The target is the S-adenosylmethionine decarboxylase proenzyme from Alteromonadaceae, or possibly one domain of it.

Target sequence: MRLVSQQASVKGKHLLINLYEAKHLTSCTYIEEQLERVVRLCGATLLDINIHSFGENQGVTGVAMLAESHISIHTWPENGFAAIDVFMCGDCDPENAVAPLEAAFEAKRIEVTCIHRGTVGNSEKALK

Starting nanobody, numbered sequentially along its chain: EVQLVESGGGLVQAGGSLRLSCVASGITVSKTVMAWYRQPPGNERDWVATIYRERTYYADSVKGRFTVSRDNAKNTLYLQMNSLEPEDTATYYCWDFLSDIWGQGTLVTVSS

Predicted starting complex, target first:
Amino acid sequence: MRLVSQQASVKGKHLLINLYEAKHLTSCTYIEEQLERVVRLCGATLLDINIHSFGENQGVTGVAMLAESHISIHTWPENGFAAIDVFMCGDCDPENAVAPLEAAFEAKRIEVTCIHRGTVGNSEKALK
Amino acid sequence: EVQLVESGGGLVQAGGSLRLSCVASGITVSKTVMAWYRQPPGNERDWVATIYRERTYYADSVKGRFTVSRDNAKNTLYLQMNSLEPEDTATYYCWDFLSDIWGQGTLVTVSS
């Protein structure tokens, strides 16, 4: 047994998601709809959402504000690239966002990094 | 019209195994994100597992015990549940992301 399986106390999980060769990166309405769906899938509560376009056929930037933290997106349609971060605390599961986002933007490649935020009283730091 | 029909639920002793099936029509399971959720009696619906392309994802509570898979020729999603515990007792639903359609659910009861 590596150690007693006491889970470290963390405030949240923060996923950094890179989508490559992606599509549908210029439509504020589409992006808003997909972020709203992802919020529900992750078990989070949407408080407000604001998506801003930089012009016709240009990228967008946006934030979904959650009771549990946030999801943000910034797109570069000229490169087929989207940067998304999913930060959620509590009993949410931000990993639920990964496959839906990949599918929604038809990305050919995806990179995901998970960062734990607010680790407290963790005596098992060397475990992961 | 999209329809998802779950089956394979039932009563099983703790430590046992069951395989759930979700037969889909109106969608192609290999071209969408498919997931299993469960709703324990008197509780909220919880995520269990997701499959997309060749990638699978699992809730921590089922990791190592449950396996999601699909048979593209039969357009069917599966959930293999091993080492079942009483806490796994729930109605299990399959769900399609693109259509946002749920199945009717299949009840799994795990007794001590």

All the structures and binding outcomes here are computed predictions, and none is a measurement.

## Serine at 52

Is Y52S predicted to make the binder's association with the target less stable? Yes, far less stable than for the parent, the best design so far and here the starting one. The binder's Tyr52, in CDR2, lies against Ala99, Glu102 and Ala103 of a target helix. With serine, the binder cannot be placed with confidence. Alanines leave a helix surface low and nonpolar, and an aromatic ring probably covers it as a small polar side chain cannot.

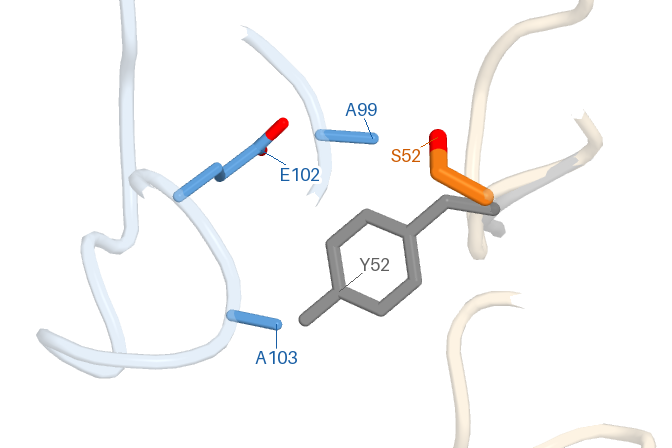
Y52S laid onto the parent's pose near target Ala99, Glu102 and Ala103, with the old side chain gray, the new one orange and target residues blue. Throughout, dashed lines are the polar contacts of just the one model drawn; the text goes by what most predictions agree on, which may be fewer bonds.

## Isoleucine at 52

Which better describes the Y52I variant, a stronger predicted binder than the parent or a weaker one? A much weaker one. Isoleucine offers the target's alanines a nonpolar surface, yet no reliable pose emerges. Hydrophobicity alone seems insufficient, perhaps because a branched side chain lacks tyrosine's reach and flat face.

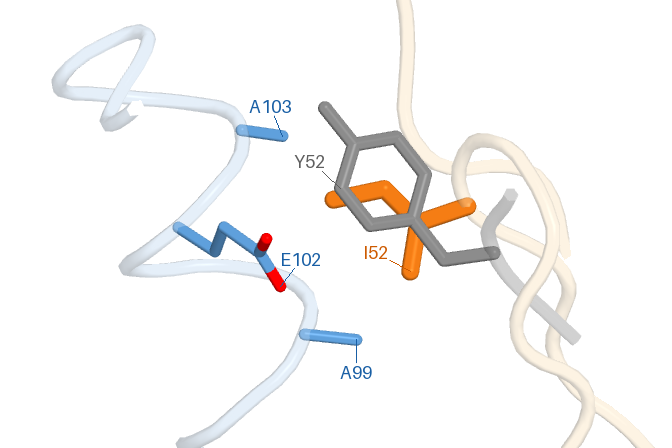
Y52I beside target Ala99, Glu102 and Ala103.

## Proline at 52, tyrosine at 97

Does the variant with Y52P and F97Y have better predicted binding than the parent? No, it declines sharply. The binder's Phe97, in CDR3, normally rests against the target's Arg37, Leu41 and Pro100, and its backbone hydrogen-bonds to Arg37. The variant's placement is too uncertain to show what the added hydroxyl does. Losing Tyr52, costly both times before, could explain the result by itself.

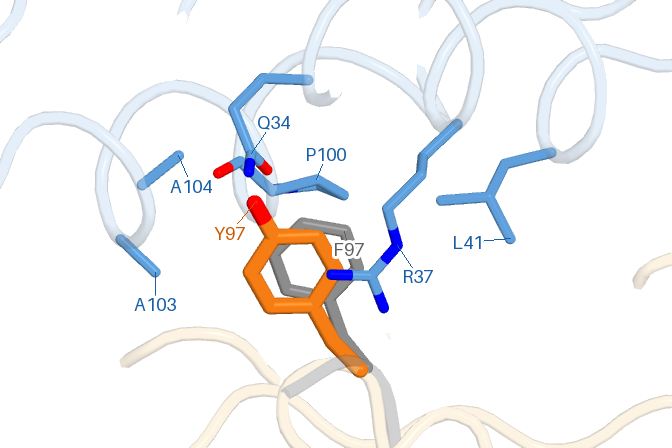
F97Y laid onto the parent's pose, with target residues including Arg37, Leu41 and Pro100.

## Proline at 57

Would we expect Y57P to bind less well than the parent? No, better binding is predicted, and this variant becomes the parent. The binder's Tyr57, in CDR2, leans on the target's Val98, whereas proline only grazes Asn96.

The pose also shifts. The binder's framework Tyr37 gains a hydrogen bond to the backbone of target Arg40, and its CDR3 Trp95 settles against target Arg37 and Arg40. In exchange, the binder's Trp47, Tyr52 and Arg53 lose their contacts with target Asp93, Glu102 and the Ala107 backbone, respectively. The gain may come from this repositioning more than from anything proline touches.

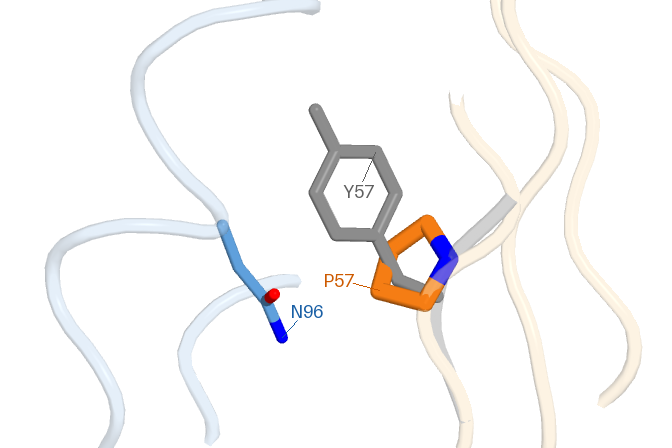
Y57P near target Asn96, with the old binder laid onto the new pose.

## Tyrosine at 57, glutamate at 100

Are P57Y and D100E together predicted to destabilize the association? No, it becomes far more stable, and this is the new parent. The restored Tyr57 covers the target's Val98 and Ala99. In CDR3, the binder's Asp100 forms salt bridges with target Arg37 and Arg40, while Glu100 lies along Arg37 and pairs with it alone.

The pose moves again. The binder's Tyr37 trades target Arg40 for a hydrogen bond to Asn96, its Trp47 meets target Asp93 and Glu95, and its Trp95 leaves the arginines. Since this variant differs from the starting design only by D100E, that substitution accounts for the advance over the start. Glutamate's extra methylene may let it reach Arg37 while the rest of the binder sits more comfortably.

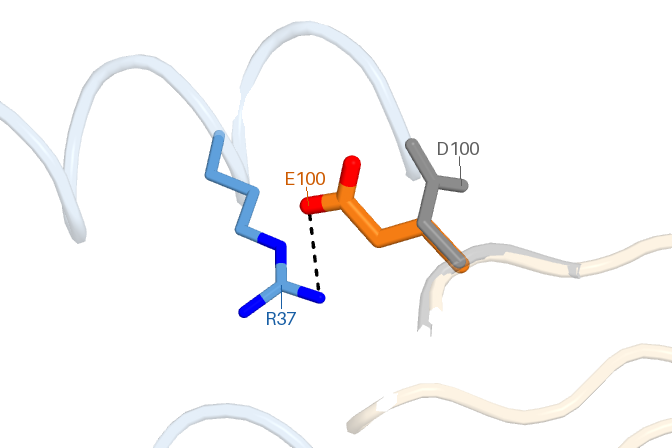
D100E beside target Arg37, with the old binder laid onto the new pose.

## Tyrosine at 97

Is the F97Y variant a stronger predicted binder than the parent, or a weaker one? Neither; it is about equivalent, and the parent stays. Tyrosine keeps the contacts with target Arg37, Leu41 and Pro100 and gives up Ala103. It adds hydrogen bonds to Gln34, Arg37 and the backbone of Pro100. These may merely repay the cost of taking a hydroxyl out of water.

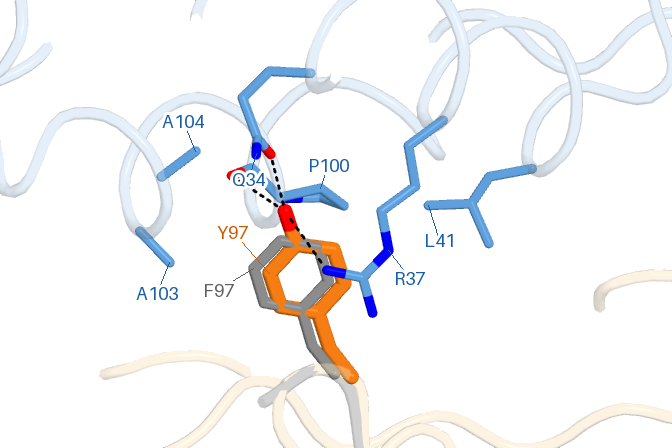
F97Y among target residues including Gln34, Arg37, Leu41 and Pro100.

## Leucine at 52, isoleucine at 55

Compared with the parent, do Y52L and R55I improve predicted binding? No, it falls steeply, and the model finds no dependable arrangement. The binder loses both the Tyr52 ring and the salt bridge from its Arg55, also in CDR2, to target Glu102. Aliphatic side chains supply neither a flat face nor a charge, though we cannot divide the cost between the substitutions.

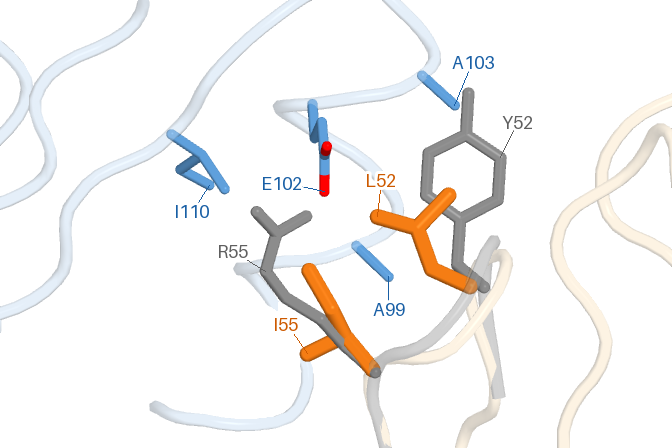
Y52L and R55I laid onto the parent's pose near target Ala99, Glu102, Ala103 and Ile110.

## Proline at 33

Should we anticipate weaker binding from V33P than from the parent? Yes, weaker binding is predicted. The binder's Val33, in CDR1, touches target Ala99, and proline keeps that contact while adding Ala103. The contacts therefore do not explain the decline. Proline restricts the backbone and removes its amide hydrogen, which may disturb the binder itself.

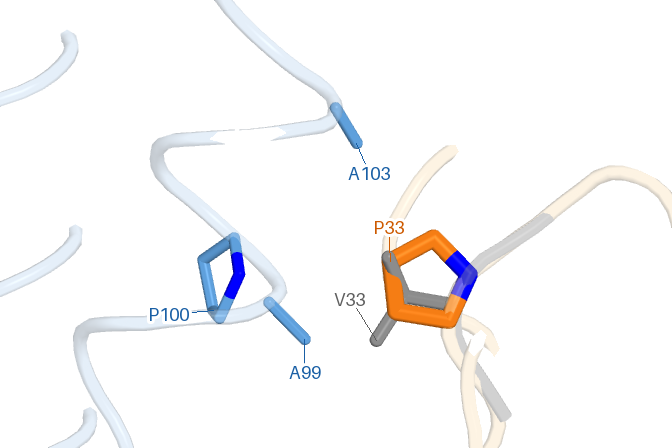
V33P beside target Ala99, Pro100 and Ala103.

## Alanine at 33, serine at 52

Do V33A and Y52S make the modelled association less stable? Yes, far less, with no trustworthy pose. Both substitutions shrink binder side chains that meet target Ala99, presumably leaving that patch poorly covered. Y52S is already severe alone, so we learn little about alanine at 33.

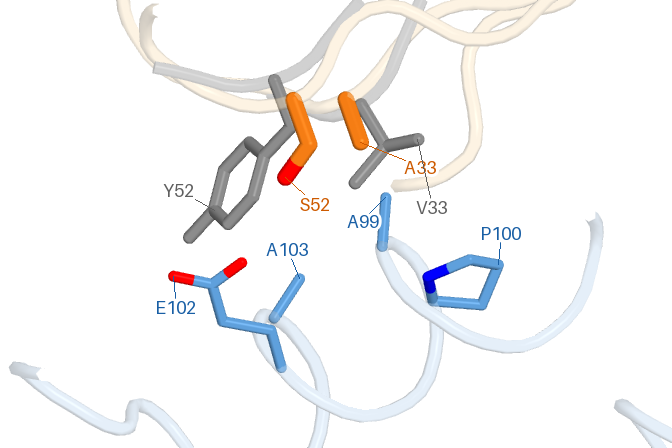
Y52S and V33A laid onto the parent's pose near target Ala99, Pro100, Glu102 and Ala103.

## Arginine at 52

Does Y52R give a stronger or a weaker predicted binder than the parent? A far weaker one. Arginine could in principle pair with target Glu102, but the binder's position is left unresolved. A flexible, charged side chain seems a poor replacement for a ring over Ala99 and Ala103, especially as the binder's Arg53 and Arg55 already serve that glutamate.

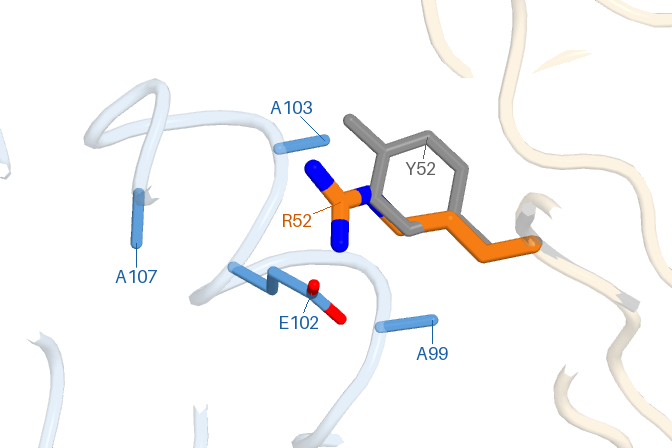
Y52R laid onto the parent's pose near target Ala99, Glu102, Ala103 and Ala107.

## Asparagines at 50 and 52, lysine at 53

Is predicted binding improved by T50N, Y52N and R53K together? No, it is much worse than the parent's, and no convincing complex forms. In the parent's CDR2, Thr50 only brushes target Asn96 and Ala99, while Arg53 makes a salt bridge with Glu102 and a hydrogen bond to the backbone of Ala107. Lysine keeps the charge but has fewer hydrogen-bond donors. The loss of Tyr52 may be enough to mask either of the other substitutions.

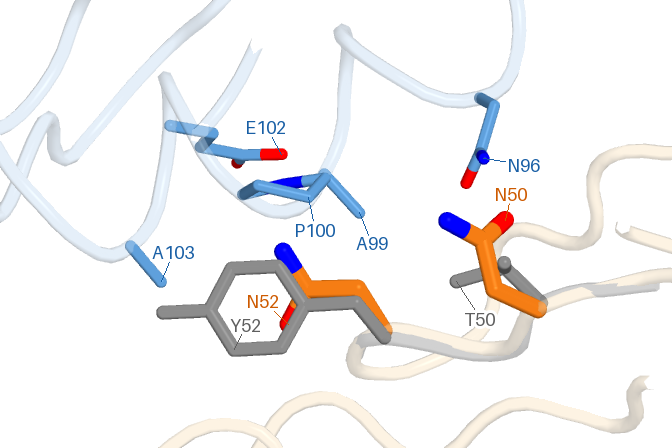
Y52N and T50N laid onto the parent's pose, with target residues including Asn96, Ala99 and Glu102.

## Arginine at 59, tyrosine at 97, lysine at 98

Would we expect a variant with A59R, F97Y and L98K to bind less well than the parent? No, it is predicted to bind better, and all three substitutions are carried forward. The binder's Ala59, in CDR2, hardly reaches Asp93 in a target loop, whereas arginine lies against it and forms a salt bridge. Tyr97 again hydrogen-bonds to target Gln34 and Arg37. In CDR3, Lys98 skims target Arg37 just as leucine does.

Since F97Y alone changes little, the new salt bridge is a plausible source of the gain, but no variant isolates it.

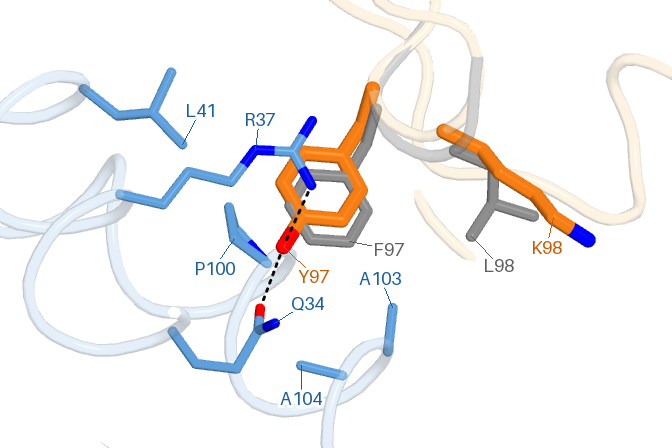
F97Y and L98K, with target residues including Gln34, Arg37, Leu41 and Pro100.

## Lysines at 33 and 57, phenylalanine at 52

Are V33K, Y52F and Y57K predicted to leave the association less stable than the parent's? Yes, by a wide margin, and the pose becomes uncertain. The parent's residues at all three positions meet target Ala99, and its Tyr57 also covers Val98. Lysines would bring charge to this nonpolar patch. Phenylalanine keeps the ring at 52, but in this company we cannot tell whether the missing hydroxyl matters.

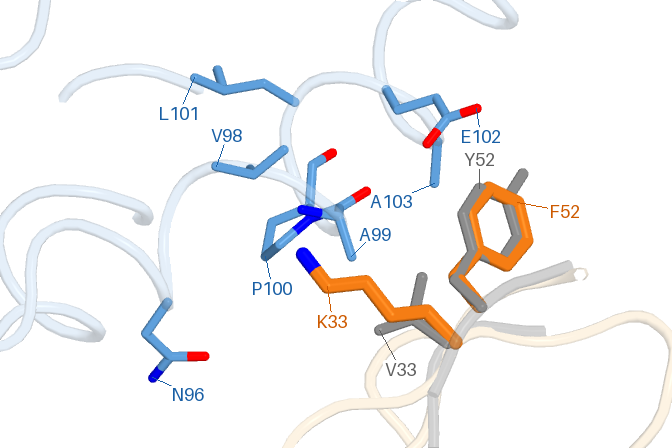
V33K and Y52F laid onto the parent's pose, with target residues including Ala99, Glu102 and Ala103.

## Asparagine at 55, alanine at 97

Which describes the variant with R55N and Y97A, a stronger predicted binder than the parent or a weaker one? A much weaker one, which the model cannot position reliably. In the parent, Arg55 pairs with target Glu102 and touches Ile110 on a strand. Asparagine lacks its charge and length, while alanine at 97 removes the ring that sits against target Arg37, Leu41 and Pro100. Either loss could contribute.

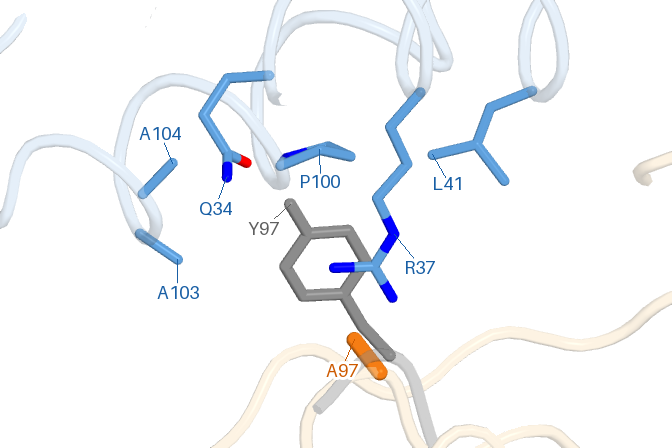
Y97A laid onto the parent's pose, with target residues including Arg37, Leu41 and Pro100.

## Asparagine at 55, aspartate at 98

Do R55N and K98D improve on the parent's predicted binding? No, it is on a par, and the parent is kept. The binder's Asn55 makes only glancing contact with target Glu102 and Ile110, and its Arg53 no longer lies closely against Glu102. Its Asp98 has no consistent target partner. Unless the substitutions offset each other, neither position matters much, which points to Y97A as the main cost in the previous variant.

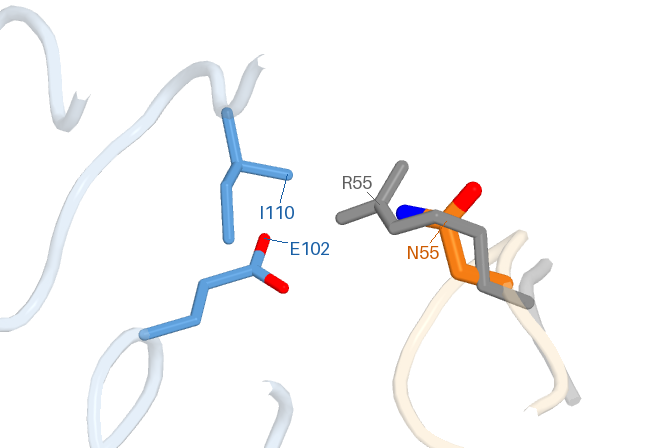
R55N beside target Glu102 and Ile110.

## Tyrosine at 53, tryptophan at 97

Are R53Y and Y97W together expected to weaken binding relative to the parent? Yes, weaker binding is predicted. The binder's Tyr53 has no lasting contact, so the links to target Glu102 and the Ala107 backbone disappear. Trp97 keeps the backbone hydrogen bond and the contacts with target Arg37, Leu41 and Pro100, but loses the side-chain hydrogen bonds to Gln34 and Arg37. Those bonds add little when F97Y is tried alone, so losing Arg53 is the likelier cause.

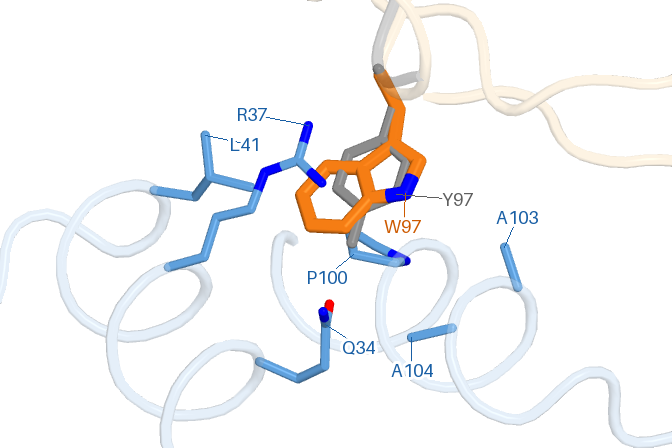
Y97W among target residues including Gln34, Arg37, Leu41 and Pro100.

## Leucine at 52, isoleucine at 55, histidine at 57

Do Y52L, R55I and Y57H lower the predicted stability of the association? Yes, greatly, and no credible pose remains. Histidine offers a smaller, more polar ring to target Val98 and Ala99. However, Y52L and R55I fare just as poorly without it in an earlier parent, so its own effect is hidden.

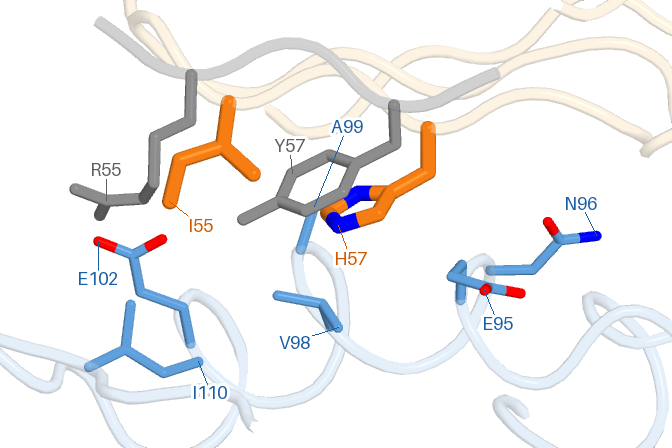
Y57H and R55I, with target residues including Val98, Ala99, Glu102 and Ile110.

## Phenylalanine at 33, tryptophan at 52

Is the variant with V33F and Y52W a stronger or a weaker predicted binder than the parent? A far weaker one, with no well-defined placement. Both binder positions face target Ala99, and enlarging them together may crowd the helix. Being aromatic at 52 is not enough in this combination, though either substitution could be responsible.

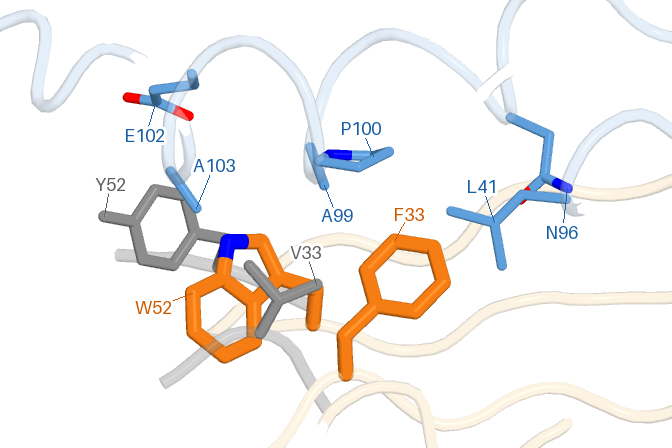
V33F and Y52W, with target residues including Ala99, Pro100, Glu102 and Ala103.

## Phenylalanine at 97, aspartate at 100

Compared with the parent, do Y97F and E100D improve predicted binding? No, it drops a long way, and the parent stands. The binder's Phe97 keeps the ring contacts and backbone hydrogen bond but loses the side-chain bonds to target Gln34 and Arg37. Its Asp100 scarcely reaches Arg37, and the salt bridge is gone. Phenylalanine and tyrosine are about equal earlier, while D100E is a large gain, so the shorter acid is the probable cause.

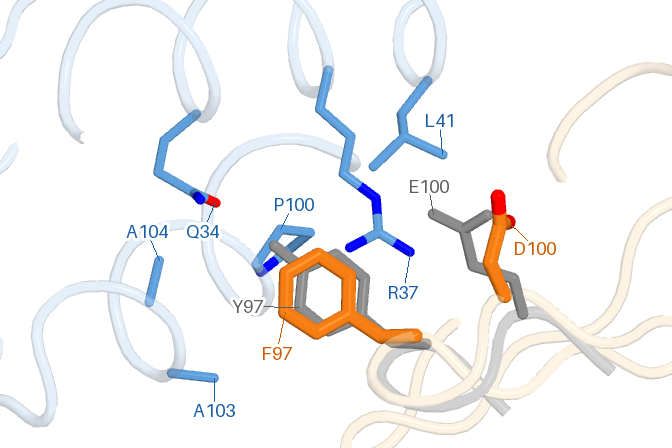
Y97F and E100D, with target residues including Gln34, Arg37, Leu41 and Pro100.

## What this target wants

The best design carries A59R, F97Y, L98K and D100E. It has a confidently modelled interface and is predicted to bind far better than the start.

Its sequence: EVQLVESGGGLVQAGGSLRLSCVASGITVSKTVMAWYRQPPGNERDWVATIYRERTYYRDSVKGRFTVSRDNAKNTLYLQMNSLEPEDTATYYCWDYKSEIWGQGTLVTVSS

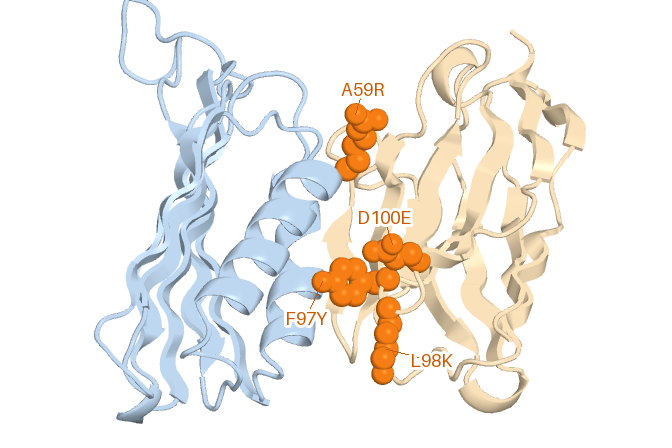
The whole final complex, with the target pale blue, the binder pale orange and side chains that differ from the start as orange spheres.

The predictions favor tyrosine at binder position 52, over the target's Ala99, Glu102 and Ala103. Every variant lacking it fares far worse, although only serine, isoleucine and arginine are tried alone. Beside it, the binder's Val33 and Tyr57 cover the nonpolar patch around target Ala99, though proline is also accommodated at 57 in a shifted pose.

On the target's Arg37 side, the predictions favor an aromatic ring at binder position 97, either tyrosine or phenylalanine, and glutamate at 100, the best-supported improvement. They also appear to favor arginines at 53 and 59, facing target Glu102 and Asp93. The binder's framework contributes as well, with Tyr37 and Trp47 meeting target Asn96, and Asp60 and Lys63 pairing with target Lys13 and Glu95, respectively. Binder positions 55 and 98 look more forgiving.

The predictions argue against replacing the binder's Tyr52, putting proline at 33, removing the ring at 97 or shortening Glu100. Less certainly, they also disfavor giving up its Arg53 or adding charge or bulk over the target's Ala99.